# Fitting a helical minibinder to a fungal Myb-like protein

A surface that mixes charged and oily side chains poses two problems at once. A binder has to shield the oily groups from water, yet any polar group it covers needs a new partner to replace the water lost. That was the task on the Myb-like transcriptional activator from Rhizophagus, taken on here by a 64-residue helical minibinder.

Target sequence: MHRQHIHWKPEEDEKLLSLVKHYGKKNWNKIAAEMNTRNSKQCRERFFGHLDDDIDKQPLSKEEDDLILEYRQHETDNGWVKIASVIYEKFKIKRTPNQLKNNYNQRLLKKFYN

Starting binder: MSEEERLVRRLYRRALRATRGRPREARILFAILYYVYYKRQGLSDEAAIERAKRLVRRKWRRLQ

Modelled complex:
Amino acid sequence: MHRQHIHWKPEEDEKLLSLVKHYGKKNWNKIAAEMNTRNSKQCRERFFGHLDDDIDKQPLSKEEDDLILEYRQHETDNGWVKIASVIYEKFKIKRTPNQLKNNYNQRLLKKFYN
Amino acid sequence: MSEEERLVRRLYRRALRATRGRPREARILFAILYYVYYKRQGLSDEAAIERAKRLVRRKWRRLQ
């Protein structure tokens, strides 16, 4: 059994963006068929989780930071997808799980060191 | 035992569970849990952070 391509290469991302521009955000079977290296679920998840222009790239607000800290009160390591969903429901801001995890590990935790 | 002591022990155990007993990570999460508690009482962000860190420094060693 060969491994799936776990890490998306830049050229794969460019090809995916091109295909989404051509076929739209609803034709994932056609997109995957032309990708040839990824299935439709993988393509959809990559686009909406990492490449979608609708993702807000500005620093997280104070209110988003507070929500992350409160959610850590109730959840373990597997909750970043859920936190992103809650942020979208509450603020209508699209964040990726990786944005939230990086913000928590690289900025928020440092406030509580020593 | 007082309600405050019960809260401290509950938050300590929660921090240990969430971090699988890793003491450095658990200490930080314990501080975050107190930050949330103090913010809910109306403290400013700076005051809540400092008070949470001070409380953790005072209590963490005795809980281990």

Every structure and binding effect described here was computed, and none was measured. Each step edited the reference, meaning the best design so far. The first reference was the starting binder, for which no reliable binding pose was predicted. All edits are to the binder, and target residues are identified as such.

## Step 1: I32V + Y37E + K39R

The first entry was I32V + Y37E + K39R, and predicted affinity worsened. These helix 2 edits shortened a hydrophobe, replaced an aromatic ring with an acid and exchanged one base for another. Neither version docked convincingly, so contacts could not explain the decline.

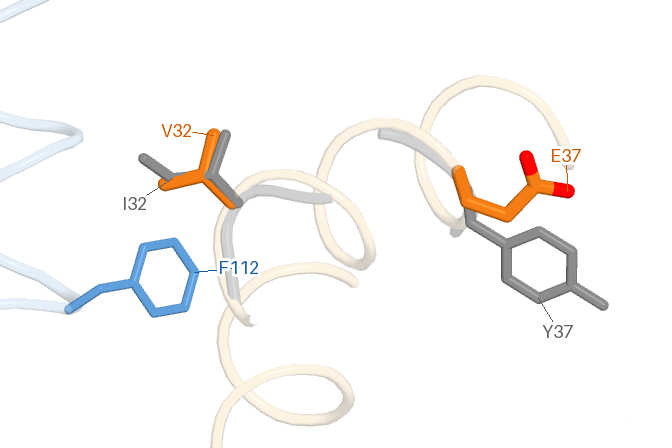
I32V and Y37E near target F112, with the old binder laid onto the new pose (old side chains gray, new ones orange, target residues blue). Each close-up shows one of several predicted models, with close polar atoms joined by dashes; the text follows the consensus of the predictions, so the two can differ.

## Step 2: R14W + A31N + I32M

Modelled binding with R14W + A31N + I32M weakened. Helix 1 traded a charge for a bulky ring, while helix 2 gained an amide and a flexible hydrophobe. The pose remained too uncertain to interpret.

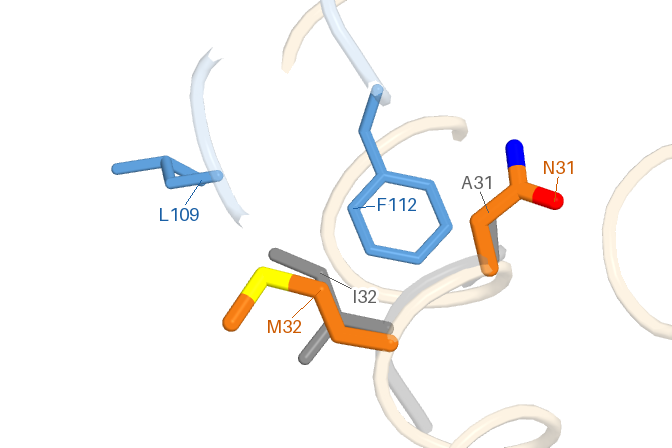
I32M and A31N near target L109 and F112, with the old binder overlaid on the new pose.

## Step 3: Y35S + V36T

The model suggested that Y35S + V36T left affinity lower than before. Both edits put small hydroxyl side chains on helix 2. Losing nonpolar surface may have hurt, though there was no dependable pose to check.

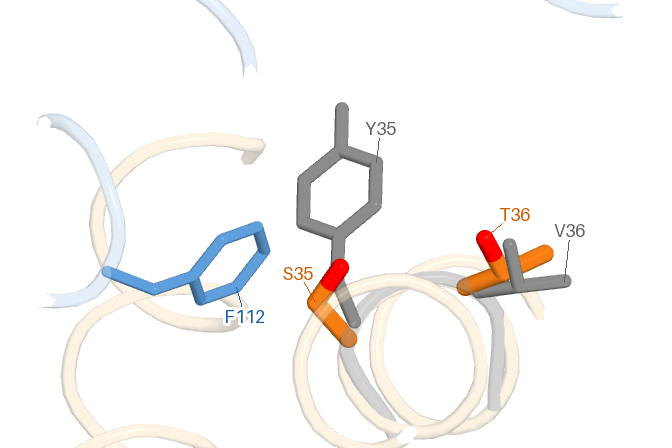
Y35S and V36T near target F112, with the old binder overlaid on the new pose.

## Step 4: A31M + K53L

With A31M + K53L, the predicted complex seemed more loosely bound. Making helices 2 and 3 oilier did not settle the docking, and the starting binder remained the reference.

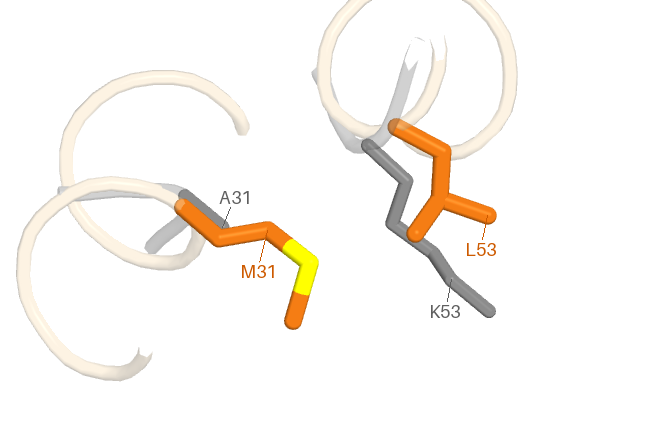
K53L and A31M, with the old binder overlaid on the new pose and no target residue close enough to draw.

## Step 5: R14K + D45Q

Next came R14K + D45Q, and predicted affinity improved. A credible pose appeared. On helix 3, Q45 rested against target K62 and hydrogen-bonded to target D66, while K14 on helix 1 grazed target Q73 and E75.

Removing an aspartate may have relieved repulsion from target D65 and D66, although the two edits were not tested separately. Both were carried forward.

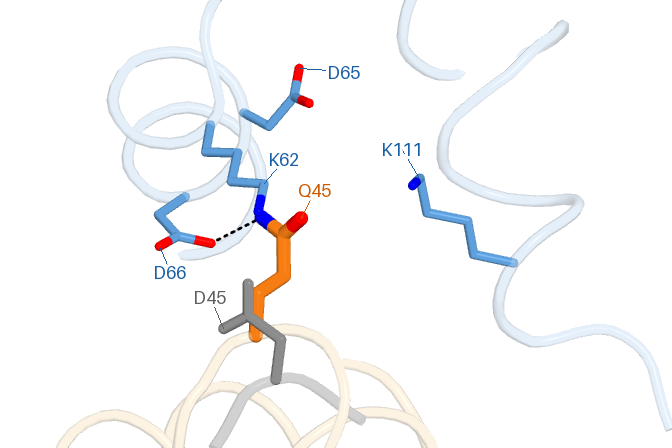
D45Q beside target K62, D65, D66 and K111.

## Step 6: L33A

Computed binding with L33A strengthened. The helix 2 leucine had leaned on target Q73, which alanine only brushed. Binder I32 now packed against that glutamine, L29 met target T76, and the backbone of binder A18 hydrogen-bonded to T76.

The smaller side chain plausibly let its neighbours settle against the target. L33A joined the reference.

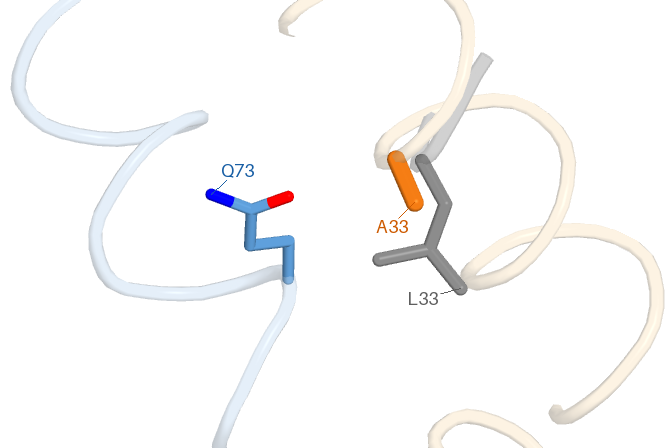
L33A next to target Q73.

## Step 7: A18Q + F30M + I32V

The model put affinity with A18Q + F30M + I32V about where it was. V32 kept target L69 and F112 but lost Q73 and Y104, and position 30 had no lasting contact in either form. Position 18 gave up its bond to target T76, and binder L29 and V36 also lost packing.

A new hydrogen bond from K14 to the backbone of target Q73 may have compensated. The reference stood.

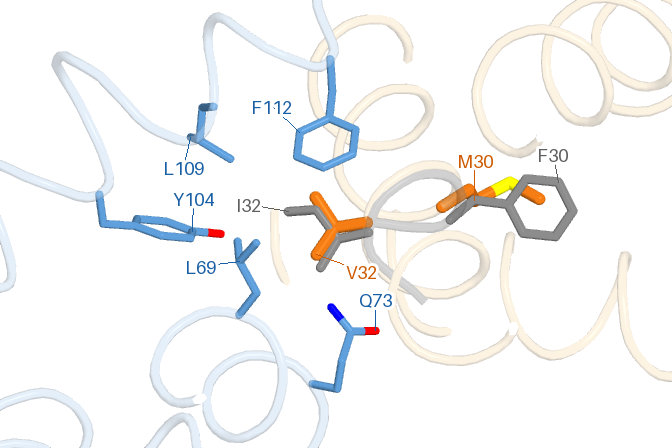
I32V and F30M with target L69, Q73, Y104, L109 and F112.

## Step 8: V8A + A18Q + K39R

With V8A + A18Q + K39R, the modelled complex seemed more tightly bound. R39 on helix 2 kept the lysine's salt bridge to target D66 and added packing against it, as arginine's broad guanidinium group can. Q18 traded the bond to target T76 for light contact with R72, Q73 and E75, and position 8 stayed out of steady contact.

Binder Q45 gained a hydrogen bond to target D65, and K53 gained one to the backbone of target K111, while some packing by binder L29, A31 and I32 disappeared. All three edits were kept, with no way to credit just one.

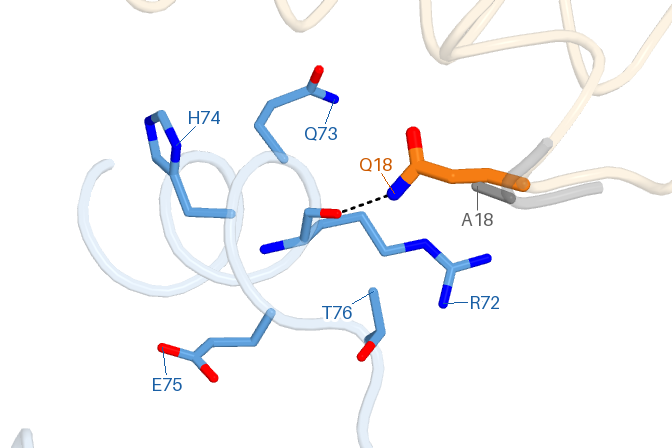
A18Q beside target R72, Q73, H74, E75 and T76.

## Step 9: Q45S

The Q45S edit maintained predicted affinity. Serine was too short to keep the hydrogen bond to target D65 and only skimmed target K62. Binder R39 lost packing on target D66, while A31 regained target F112.

Glutamine's contacts therefore looked dispensable, consistent with the idea that removing the acid mattered more. The reference kept Q45.

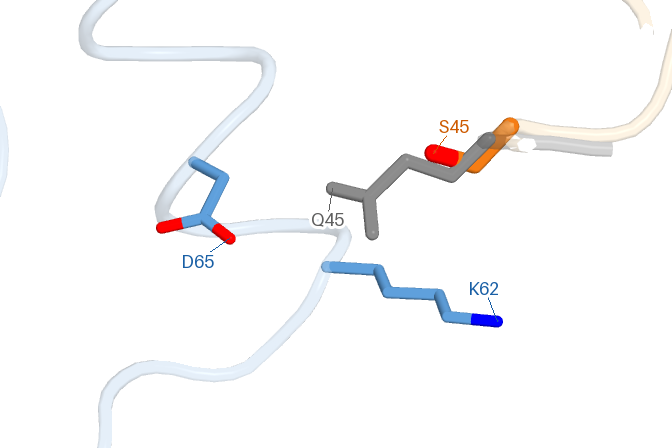
Q45S near target K62 and D65.

## Step 10: I49V

Predicted binding with I49V held. One carbon shorter, this helix 3 side chain still packed against target K111 and F112, although binder K53 lost its bond to the K111 backbone. Either branched hydrophobe seemed adequate, and the reference was unchanged.

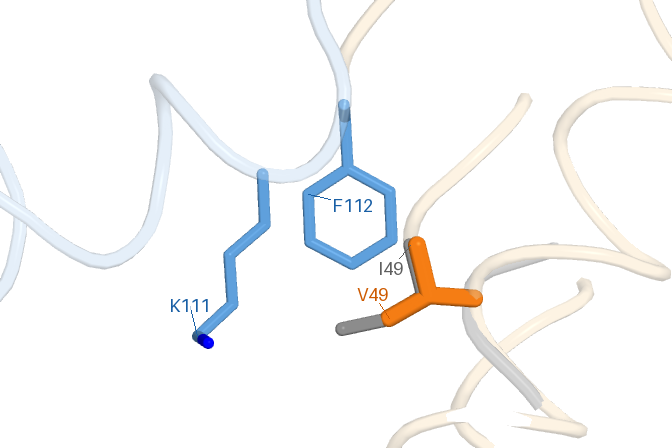
I49V against target K111 and F112.

## Step 11: L29M + F30M + I32V

The model suggested that L29M + F30M + I32V left affinity essentially level. L29 had lightly touched target R72, Q73 and Y104, whereas M29 hydrogen-bonded to Q73 through its own backbone. V32 retained target L69, Q73 and F112, and M30 found no steady partner. These edits were not adopted.

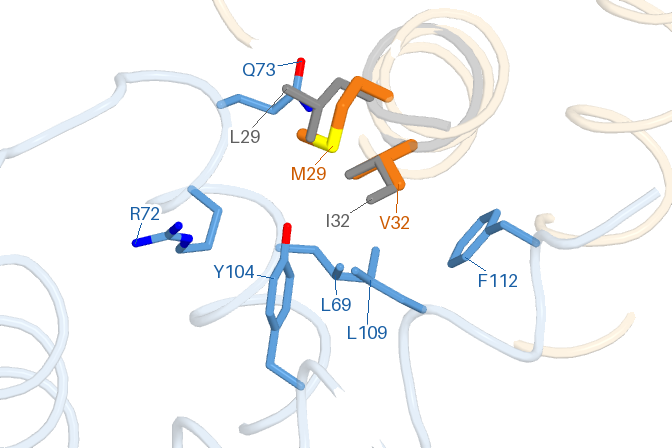
I32V and L29M with target L69, R72, Q73, Y104, L109 and F112.

## Step 12: A33Q + Y35I + I49Q

With A33Q + Y35I + I49Q, the predicted complex seemed far more loosely bound, and its pose became unreliable. Binder Y35 had hydrogen-bonded to target D66 while packing against D66, L69 and F112, a double role that isoleucine cannot fill.

Q49 also put an amide where a hydrophobe had met target F112, and Q33 restored bulk beside target Q73. Any of the three could have contributed.

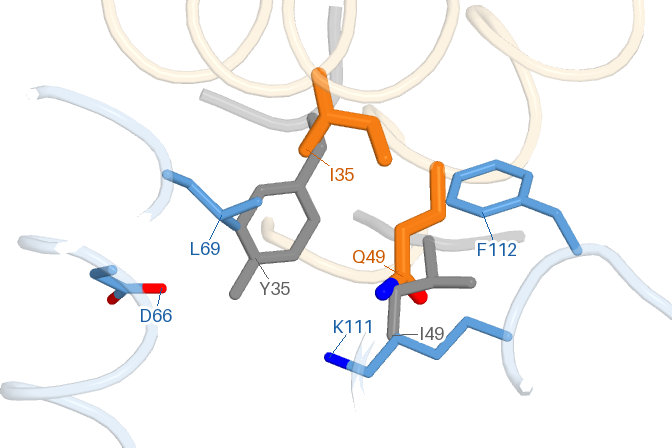
Y35I and I49Q near target D66, L69, K111 and F112.

## Step 13: L29M + Y37E + I49V

The next set was L29M + Y37E + I49V, and predicted affinity improved. M29 again made its backbone bond to target Q73, and V49 kept target K111 and F112. Position 37 had no steady contact as either tyrosine or glutamate.

These contacts did not explain the gain, since L29M and I49V had each appeared in a neutral step. All three entered the reference.

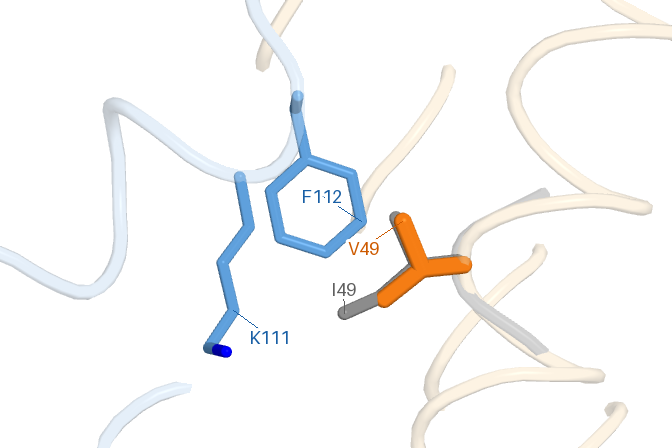
I49V alongside target K111 and F112.

## Step 14: K14H + I32Y

Modelled binding with K14H + I32Y worsened sharply, leaving no trustworthy pose. K14 had reached the backbone of target Q73 and lain along target E75, but histidine is shorter and mostly uncharged. Tyrosine may also have crowded the space that I32 filled among target L69, Q73 and F112.

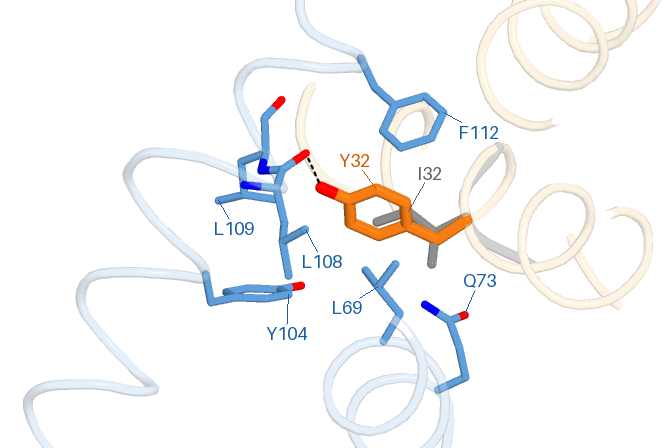
I32Y among target L69, Q73, Y104, L108, L109 and F112.

## Step 15: I32F + R39Q + R57K

The model suggested that I32F + R39Q + R57K left affinity much lower than before. Docking again became uncertain with a ring at position 32. However, R39Q also removed the charge paired with target D66, and R57K shortened a helix 3 side chain that had bonded to the backbone of target N114. Crowding was only one possible cause.

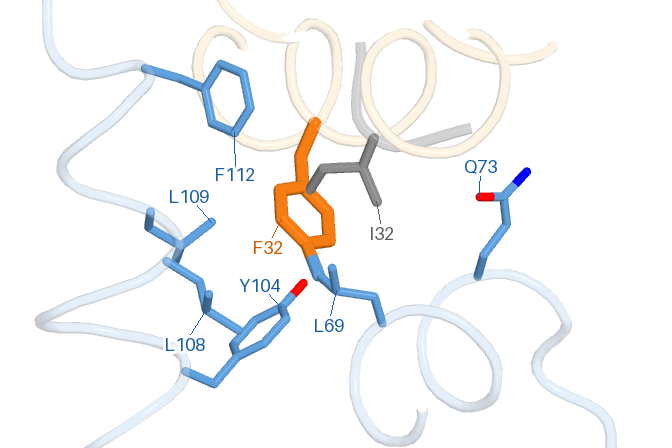
I32F among target L69, Q73, Y104, L108, L109 and F112.

## Step 16: K14R + I32N + Q45S

With K14R + I32N + Q45S, the computed complex seemed much more loosely bound. R14 still engaged target Q73 and E75, and N32 kept isoleucine's neighbours while bonding to the backbone of target L69. S45 lost the bond to target D65, binder V49 lost target F112, and binder K53 lost the target K111 backbone.

Q45S alone had been neutral, so a likely suspect was the cost of burying asparagine among oily groups. K14R could not be excluded.

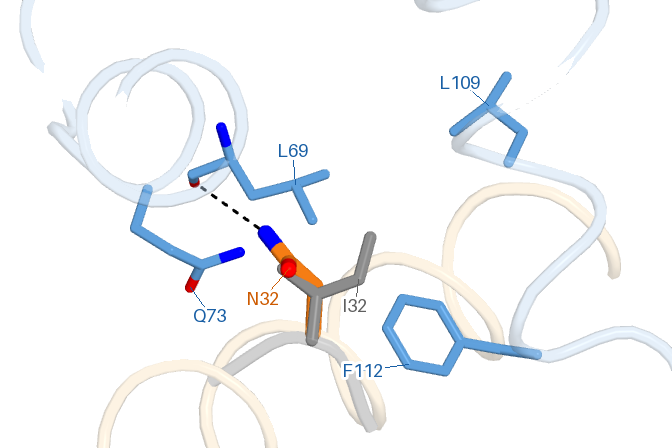
I32N beside target L69, Q73, L109 and F112.

## Step 17: I32V

The single edit I32V maintained predicted affinity. Valine preserved packing with target L69, Q73 and F112, and binder A31 picked up F112. A slightly smaller aliphatic group thus appeared to be tolerated, but the reference retained isoleucine.

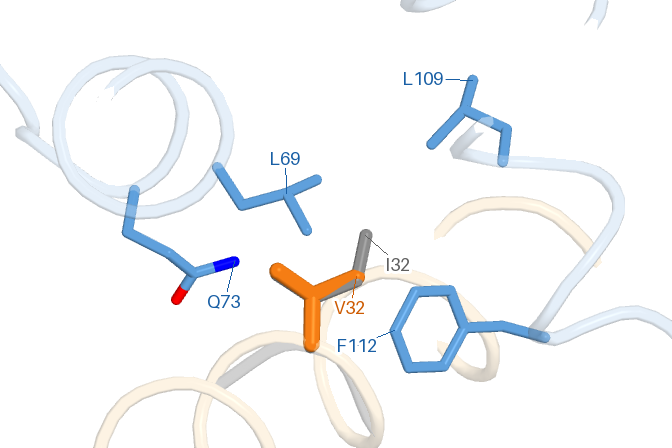
I32V beside target L69, Q73, L109 and F112.

## Step 18: R40S + K53Y + R57M

Predicted binding with R40S + K53Y + R57M fell steeply, and no clear pose survived. Binder R40 had formed a salt bridge with target E70. K53 had packed on target F112 and bonded to the backbone of target K111 and Y113, while R57 had reached the backbone of target N114. Losing three long, positive hydrogen-bond donors together probably removed too many anchors.

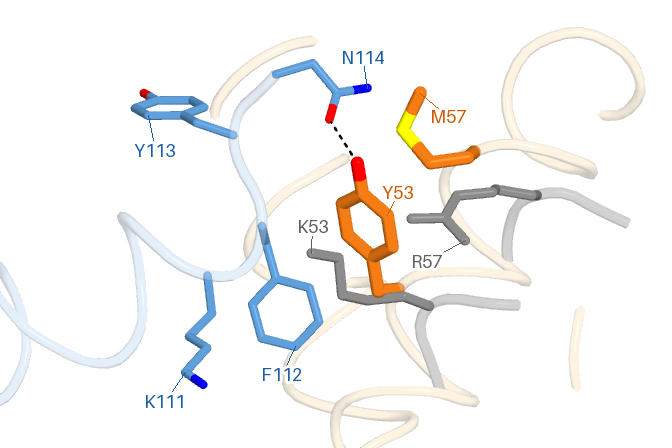
K53Y and R57M near target K111, F112, Y113 and N114.

## What the predictions favor

The best design came from step 13 and carried V8A + R14K + A18Q + L29M + L33A + Y37E + K39R + D45Q + I49V. It had a confidently modelled interface and far better predicted binding than the start.

Final binder: MSEEERLARRLYRKALRQTRGRPREARIMFAIAYYVEYRRQGLSQEAAVERAKRLVRRKWRRLQ

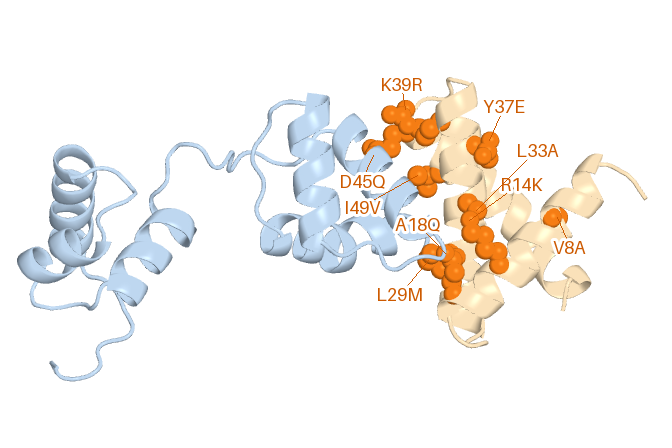
The final complex, with the target pale blue, the binder pale orange and side chains that differ from the start as orange spheres.

The predictions favor a compact nonpolar centre over target L69 and F112. It takes isoleucine or valine at binder positions 32 and 49, supported by V36, and a Y35 that both packs and hydrogen-bonds to target D66. Binder I28 extends the packing to target Y113. Beside target Q73, alanine is preferred to leucine at binder position 33.

Around that centre, the modelled interface relies on long polar side chains. Binder R17, R39 and R40 pair with target E75, D66 and E70, respectively. Binder K14 and Q18 bond to the backbone of target Q73, while K53 and R57 hold the backbone at the target's C-terminus. Binder position 45, near target D65, accepts neutral glutamine or serine.

The predictions argue against rings or asparagine at binder position 32, an acid at 45, an amide at 49, replacing Y35 and stripping away the basic anchors. Each of those warnings comes from edits made in combination, so none is pinned to a single residue.